User: A tyrosine on one of the target's strands marks this site, alongside a methionine, an isoleucine and several histidines. The target is an IS200/IS605 family transposase from Cyanophyceae, or possibly one domain of it, and the binder is a 68-residue minibinder.

Target: MLPRKGSHAIFSIQLHFMFITKYRKHVITAPILERMHGIFANICIKTNCILVEFSGEQDHVHLLVDYHPDNNISDFTSSLKSASSRIIRKEFKEHIEKFYWKPLFWSSSYYVASSGGAPIDKLRKYIKEQDVSTK

Starting binder: QRNPQVPRMPADDLEDLLAVGQRMLAKVEEAMKDRSVSGAVRRSQERYRAFYKLVVADAKRERSYPAQ

Predicted starting complex, target first:
């Protein structure tokens, strides 16, 4: 699928993200997952994207996003990880403190690929996001 | 051939990616043995299987590159 030009174009881009908890801790509970669903959906709305599918287990989540190409993928990903980390650590503090003594939640690494086609960013698009997504 | 301008994923993160990818691939393939699901559910399962196959293949390839 060829990328489509910005907000003045018709586009159909779907991205599949996977975020893994730092050290792969089994920190995600059903209430946390439910809260994350709302957090991610809200960010998608604010960035003209749609959260099409969301699921996860105790150590990871994945998202299928109908993605608006006017976004910078690194900034979009950072927003998802940073907001969810900050909000979950605040709202579930007692639970999170059992797993992490520092203000962190996600592994700095993540995986993203286009849905139904070749990955948009191949394996090694690992962006080192200093002080943004995990604090 | 690896692009040297792209930072390498830490080895521990690669192993986590591989472990999660392998687990989730196995789960979706087991679920797909149930042939009675709706067409919409089946297409979703196929999409997840394809994604986790990419995760596993890509993690293995990245792990195989020589250390810098």
């Amino acid at each position: 699928m060829l990328p489509r030009k910005g907000s003045h174009a018709i586009f159909s881009i779907q991205l599949h993200f996977m975020f893994i908890t730092k050290y792969r801790k089994h920190v995600i509970t059903a209430p946390i997952l439910e809260r994350m669903h709302g957090i991610f959906a809200n960010i998608c709305i604010k960035t003209n994207c749609i959260l099409v599918e969301f699921s996860g287990e105790q150590d990871h989540v994945h998202l299928l996003v109908d993605y608006h190409p006017d976004n910078n993928i690194s900034d979009f990903t950072s927003s998802l990880k940073s907001a969810s980390s900050r909000i979950i650590r605040k709202e579930f503090k007692e639970h999170i403190e059992k797993f992490y003594w520092k203000p962190l939640f996600w592994s700095s690494s993540y995986y993203v690929a286009s849905s139904g086609g070749a990955p948009i960013d191949k394996l090694r698009k690992y962006i080192k996001e200093q002080d943004v997504s995990t604090k | 051939q690896r692009n040297p301008q792209v930072p390498r994923m830490p080895a521990d993160d690669l192993e986590d990616l591989l472990a999660v990818g392998q687990r989730m691939l196995a789960k979706v393939e087991e679920a797909m043995k149930d042939r009675s699901v709706s067409g919409a559910v089946r297409r979703s399962q196929e999409r997840y299987r394809a994604f986790y196959k990419l995760v596993v293949a890509d993690a293995k390839r990245e792990r195989s590159y020589p250390a810098q």

How do they fit together?

Advisor: That tyrosine is the target's Tyr111. The binder lays its second and third helices across it and the neighbouring Met18 and Ile20, with the target's charged Arg24, Glu53, Glu57 and Asp59 around them. Every structure and binding change here is a computed prediction, not an observation. Each mutant of the binder is compared with the working design, the best one so far.

User: Does the binder attach better with D16N and L54K?

Advisor: No, it is predicted to attach about as before, so neither is kept. On helix 2, Asn16 still touches target Arg24 but gives up the aspartate's salt bridge and its contact with target Ile20. On helix 3, Lys54 settles against target Ala113, which binder Phe51 leaves as the pose shifts. Either the changes offset each other or both matter little.

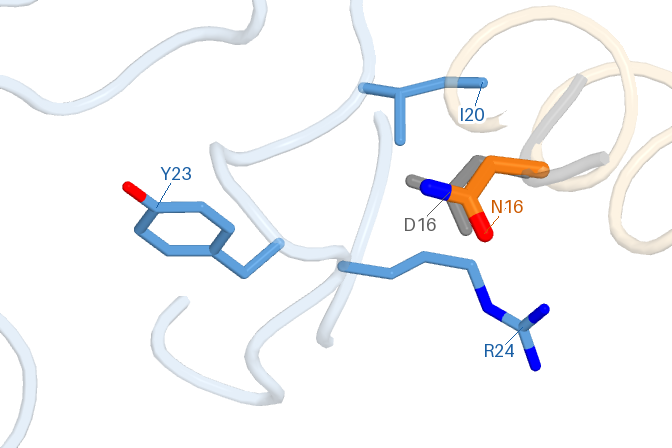
D16N, with the old side chain in gray, the new one in orange, and target Ile20, Tyr23 and Arg24 in blue. Only one of the repeated predictions is pictured each time, with dashes for its possible hydrogen bonds; some don't hold up in repeat predictions, and the text doesn't count them.

User: Is the D16A and M24Q mutant a stronger or weaker binder?

Advisor: Weaker, by prediction. Ala16 stays against target Ile20 and Arg24 but cannot form a salt bridge. Further along helix 2, Met24 lies on target Glu57 and His60; glutamine keeps the His60 contact and hydrogen-bonds to Glu57. Lost charge or lost hydrophobic surface could be responsible.

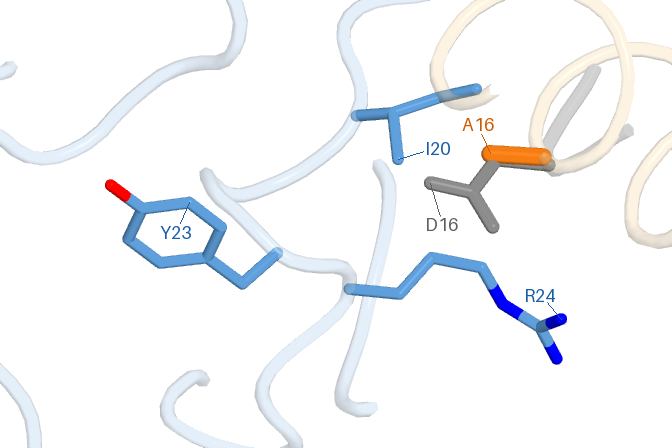
D16A beside target Ile20, Tyr23 and Arg24.

User: After K27T and F51L, does it bind more or less avidly?

Advisor: Less avidly, the model suggests. Lys27 on helix 2 forms a salt bridge with target Glu57, whereas threonine makes no lasting contact. Phe51 on helix 3 spans target His16, Met18, Tyr111 and Ala113, while leucine reaches only His16 and His62. The pose moves and binder Arg23 also loses Glu57, so there are several possible causes.

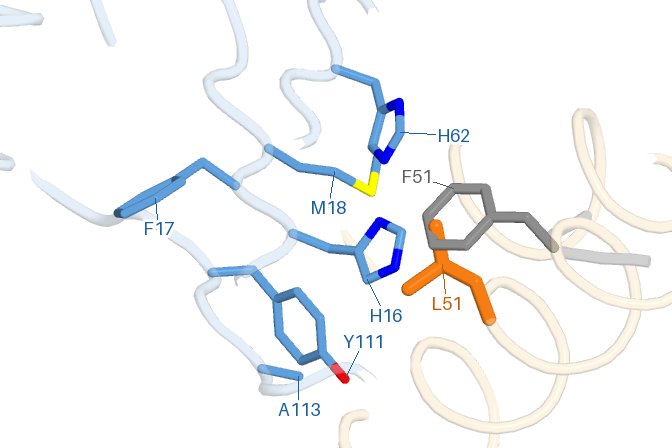
F51L among target His16, Met18, His62, Tyr111 and Ala113.

User: Does V20L improve attachment?

Advisor: No, computed binding stays about level, and valine remains. This helix 2 valine rests on target Met18, Ile20, Arg24 and His60. Leucine keeps all but His60, and the binder shifts, trading a few contacts elsewhere. The extra bulk seems to fit without adding anything.

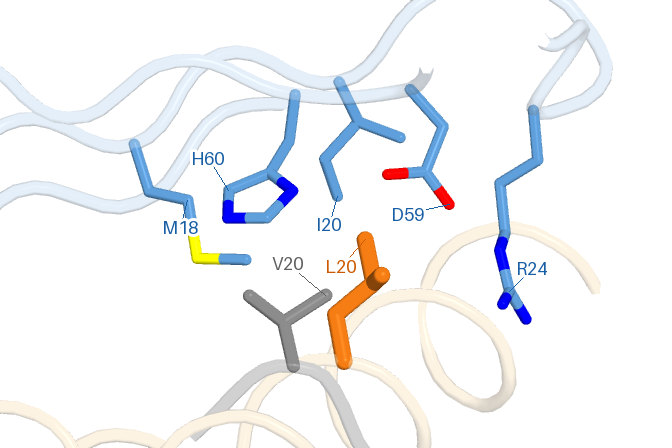
V20L near target Met18, Ile20, Arg24 and His60.

User: Is Q1R with R47L stronger or weaker?

Advisor: The prediction is weaker. Neither residue at the binder's first position holds on to the target. Arg47 on helix 3, however, pairs with target Glu53, and leucine only grazes target His16, Leu64 and Ser115. The missing salt bridge is the likelier cause, though the mutations are not separated.

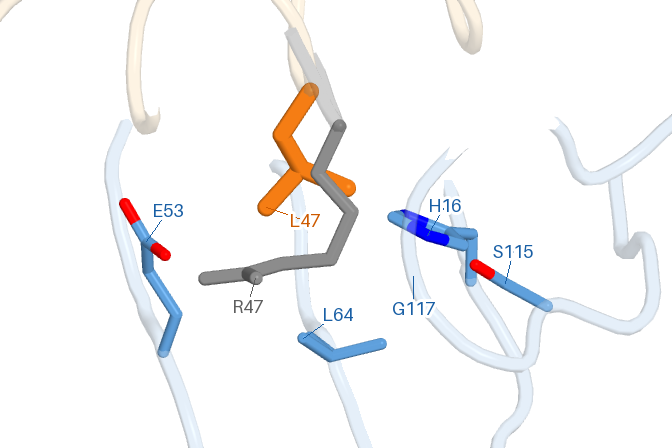
R47L with target His16, Glu53, Leu64 and Ser115.

User: Do P7F and P10H make binding more or less avid?

Advisor: Less avid, in the model. Pro7 in helix 1 has no steady contact, and phenylalanine only brushes target Tyr110 and Tyr111. In the next loop, His10 swaps a faint contact with target Ser109 for one with Ser108. The binder repositions, its Met9 leaving target Ser109 and its Leu17 leaving target Met18 and Tyr111, which may explain the decline.

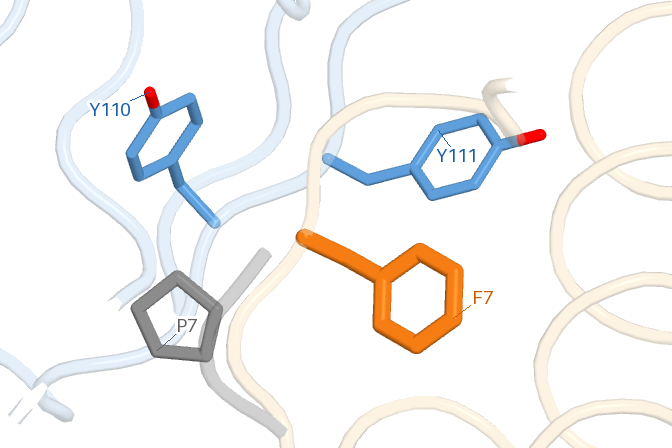
P7F near target Tyr110 and Tyr111, with the old binder laid onto the new pose.

User: Does it attach better with A19D and L54M?

Advisor: No, about the same is expected, so both are dropped. Ala19 on helix 2 hardly reaches target Arg24, while aspartate makes a salt bridge to it. Met54 leans on target Ala113 and hydrogen-bonds to Tyr111 through its backbone. But the pose shifts, binder Asp16 loses target Ile20 and binder Phe51 loses target Ala113, perhaps cancelling the gains.

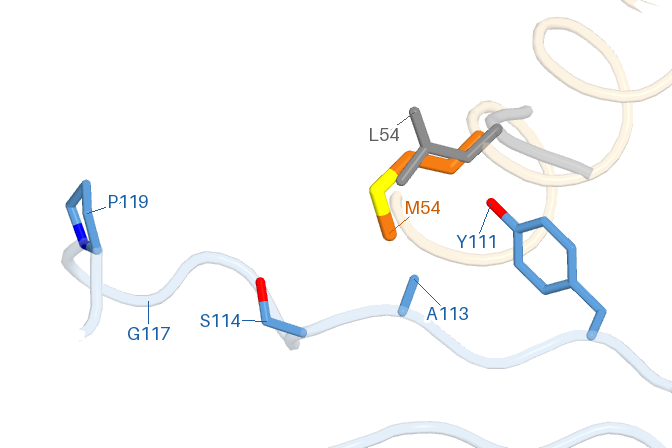
L54M beside target Tyr111, Ala113 and Gly117.

User: Is Y65L stronger or weaker than the working design?

Advisor: Neither; it is predicted to be on par and is not kept. Position 65 lies in the binder's tail, where neither side chain engages the target steadily.

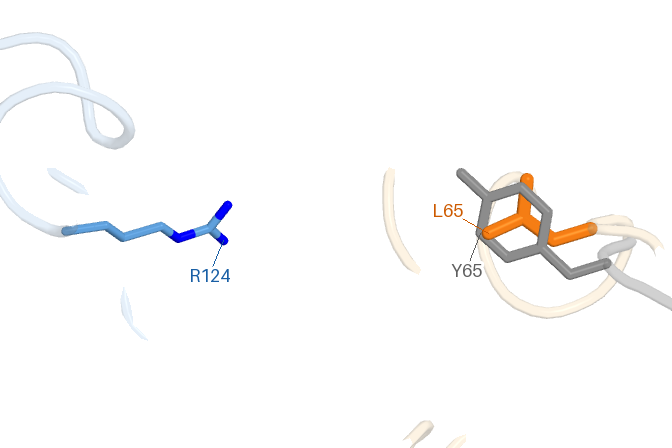
Y65L with target Arg124.

User: After M9F and Y52L, is binding more or less avid?

Advisor: More avid, by prediction, and this becomes the working design. In the loop before helix 2, Phe9 lies against target Ser109 as methionine does. On helix 3, Tyr52 skims target Met18, His60 and His62, and leucine skims only Met18. The pose shifts, adding a hydrogen bond from binder Leu54's backbone to target Tyr111 but shedding other contacts. These changes do not clearly explain the gain or show which mutation provides it.

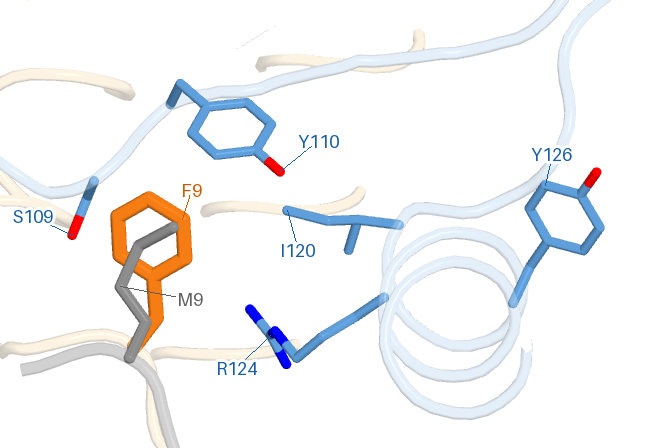
M9F near target Ser109 and Tyr110.

User: Does F51Y help it attach?

Advisor: No, modelled attachment is poorer. Tyr51 keeps the ring's contacts with target His16, Met18, His62, Tyr111 and Ala113, and adds a hydrogen bond to the Met18 backbone. Burying a hydroxyl costs it its water partners, and one new bond may not repay that.

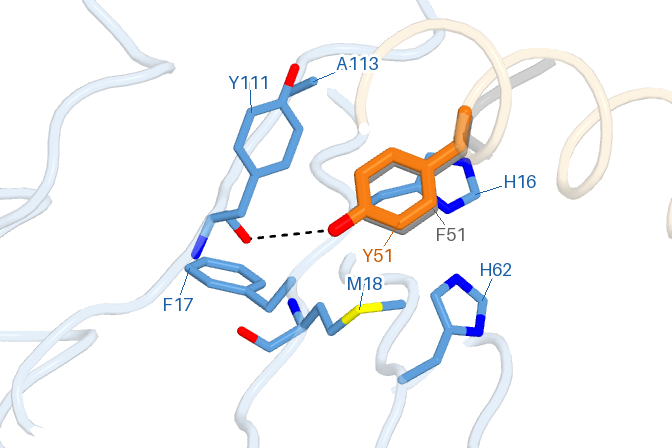
F51Y among target His16, Met18, His62, Tyr111 and Ala113.

User: Is the D13Q and V55I mutant stronger or weaker?

Advisor: Stronger, as computed, and both are carried forward. Asp13 on helix 2 hydrogen-bonds to target Ser107 and Ser109; the longer glutamine also reaches Ser108 and the Ser109 backbone. On helix 3, Val55 now touches only target Tyr111, while isoleucine's extra carbon reaches Met18 too. Binder Phe51 also picks up target Phe17. Either mutation, or both, could account for the gain.

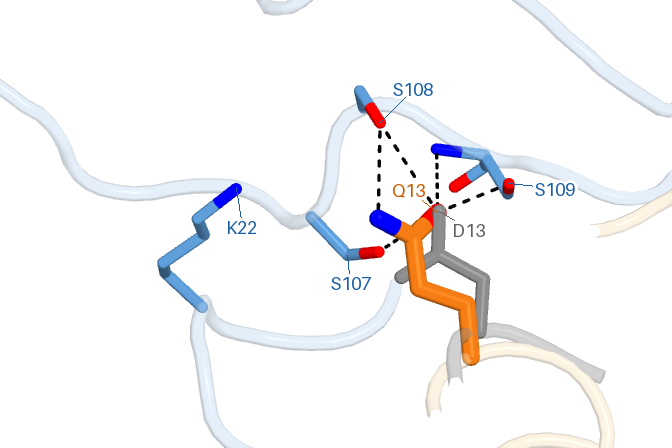
D13Q beside target Ser107, Ser108 and Ser109.

User: With P10K and F51L, does it bind more or less avidly?

Advisor: Far less avidly, the prediction says. Lys10 loses proline's faint touch on target Ser109. Leu51 retains target His16 and Tyr111 but abandons Phe17, Met18, His62 and Ala113, and binder Gln13 loses most of its hydrogen bonds. Both mutants containing F51L fare worse, suggesting that leucine underfills this spot, though each carries a second mutation.

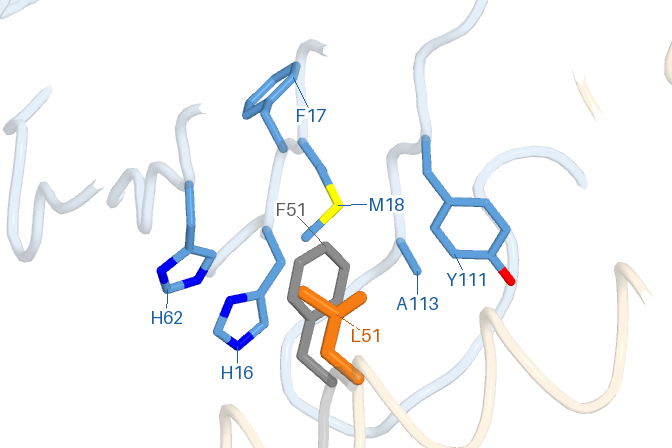
F51L among target His16, Phe17, Met18, His62, Tyr111 and Ala113.

User: Does it attach better after K27E?

Advisor: No, it is predicted to attach much less well. The salt bridge to target Glu57 becomes a meeting of two negative charges. The repulsion may unsettle the whole helix, since distant binder residues Phe9 and Gln13 also lose contacts with the target's serine loop.

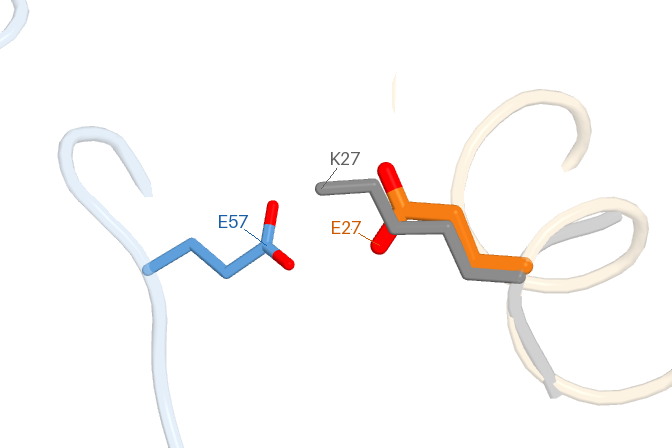
K27E facing target Glu57.

User: Is I55G stronger or weaker?

Advisor: Weaker, in the model. Ile55 covers target Met18 and Tyr111, whereas glycine scarcely meets Tyr111. Removing the side chain probably leaves a hydrophobic gap, and glycine also tends to loosen helices.

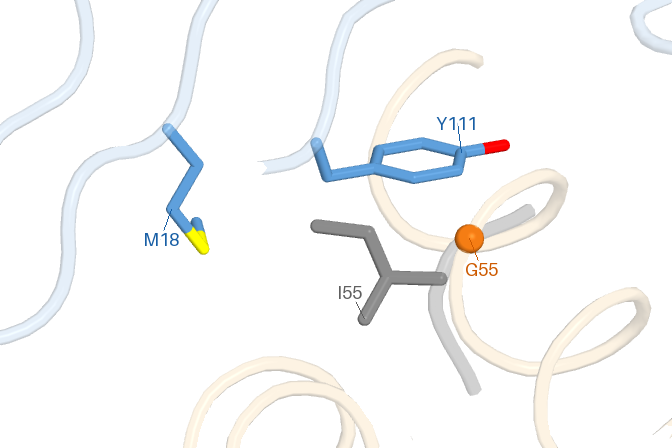
I55G beside target Met18 and Tyr111.

User: After L17Q and M24Y, is binding more or less avid?

Advisor: Much less avid by prediction, with no reliable bound structure. In the working design, Leu17 on helix 2 sits against target Ile20 and Tyr111, and Met24 against target Glu57 and His60. A polar amide may suit the first spot poorly, or a rigid ring may crowd the second, but the new contacts are unknown.

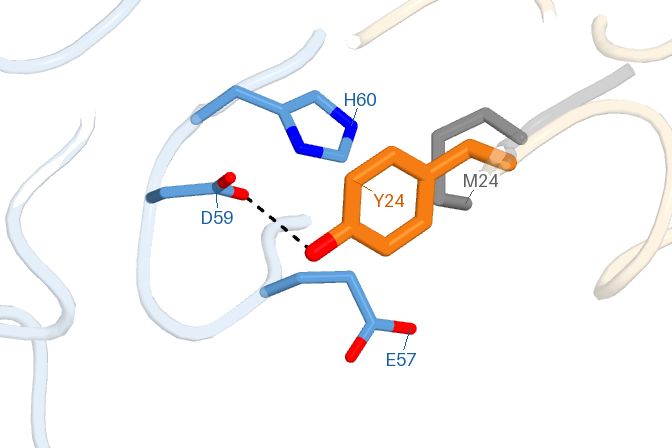
M24Y with target Glu57, Asp59 and His60.

User: Do F9M and L52R improve attachment?

Advisor: No, predicted attachment is far poorer, and the model cannot place the binder with confidence. Phe9 had been touching target Ser109 and Ile127, and Leu52 just reaching target Met18. The starting design docks with Met9, so suspicion falls on a charged Arg52 near the hydrophobic patch, though that is only inference.

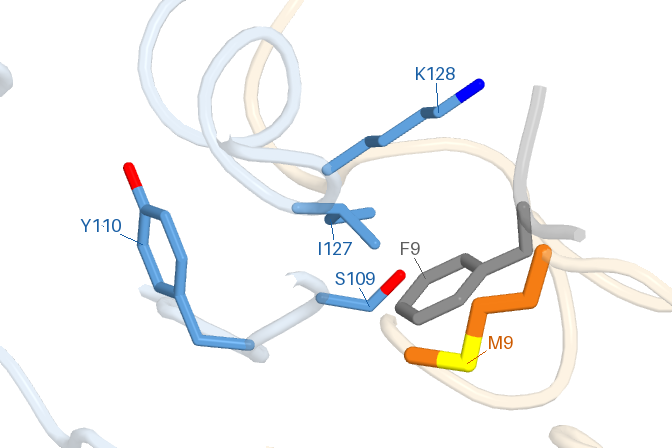
F9M near target Ser109, Tyr110 and Ile127, with the mutant laid onto the earlier design's pose.

User: Is M24S stronger or weaker?

Advisor: It is expected to be weaker. Serine hydrogen-bonds to target His60 but gives up methionine's packing on that residue and Glu57. Together with the glutamine mutant, this suggests that a flexible nonpolar chain serves better here than an added hydrogen bond.

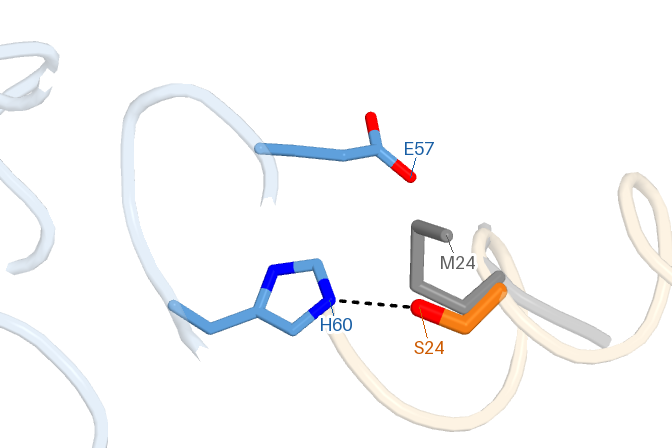
M24S beside target Glu57 and His60.

User: Does D16W make it bind more or less avidly?

Advisor: Far less avidly, as modelled, and no trustworthy pose emerges. Asp16 fits against target Ile20 and pairs with target Arg24. Because the asparagine mutant holds level without that salt bridge, tryptophan's bulk is a likelier problem than the lost charge.

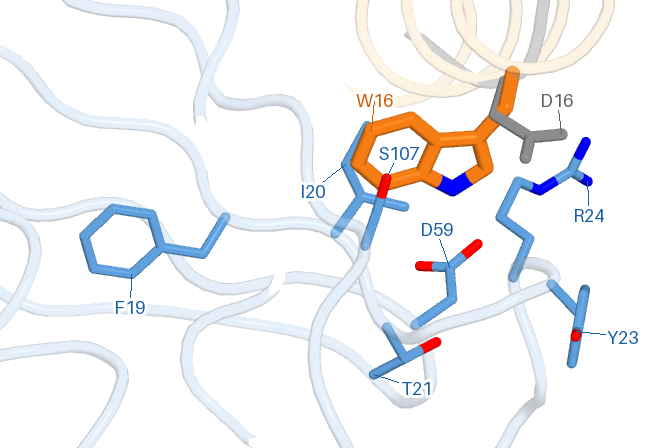
D16W near target Ile20, Tyr23 and Arg24, with the mutant laid onto the earlier design's pose.

User: Does it attach better with P7A?

Advisor: Yes, better attachment is predicted, and the mutation is kept. Pro7 now grazes target Lys125, and alanine has no steady contact itself. Yet binder Gln5 and Val6 come to rest on target Tyr111, with Gln5 hydrogen-bonding to the target's Val112 backbone. Binder Asp58 loses a salt bridge to target Arg124, while binder Arg61 escapes that same positive charge. Removing proline's constraint may let helix 1 settle onto the strand.

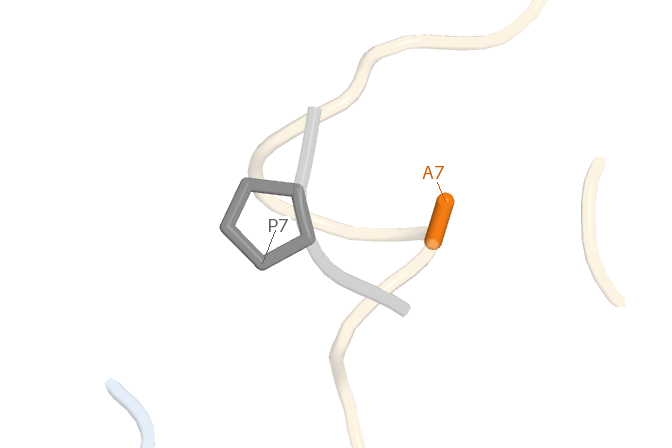
P7A, with the old binder laid onto the new pose and no target residue close enough to draw.

User: Which design comes out best overall?

Advisor: That one, combining P7A, M9F, D13Q, Y52L and V55I. It is predicted to bind far better than the start, with a confidently modelled interface.

Final binder: QRNPQVARFPADQLEDLLAVGQRMLAKVEEAMKDRSVSGAVRRSQERYRAFLKLIVADAKRERSYPAQ

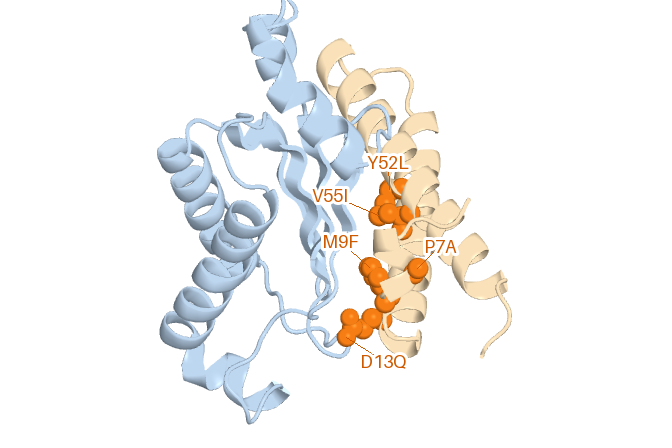
The whole final complex, with the target in pale blue, the binder in pale orange and the side chains that differ from the start as orange spheres.

User: What does this target want from a binder?

Advisor: The predictions favor a nonpolar cover over target Met18, Ile20 and Tyr111, supplied by binder Leu17, Val20, Phe51 and Ile55. Phenylalanine is preferred at 51 and a substantial hydrophobic side chain at 55, while 20 accepts valine or leucine.

Around that core, they favor positive side chains facing the target's acids: binder Lys27 and Arg23 at target Glu57, and probably binder Arg47 at target Glu53. Binder Met24 suits target His60. The best design also offers Gln13 and Phe9 to the target's serine loop, although each arrives with a partner mutation, and its Ala7 seems to let helix 1 reach target Tyr111.

In the binder, they argue against a negative charge at 27, tryptophan at 16, tyrosine at 51, glycine at 55 and serine at 24, and less certainly against leucine at 51, glutamine at 17, tyrosine at 24 and arginine at 52. An extra hydrogen bond is not favored when it comes at the cost of close nonpolar packing.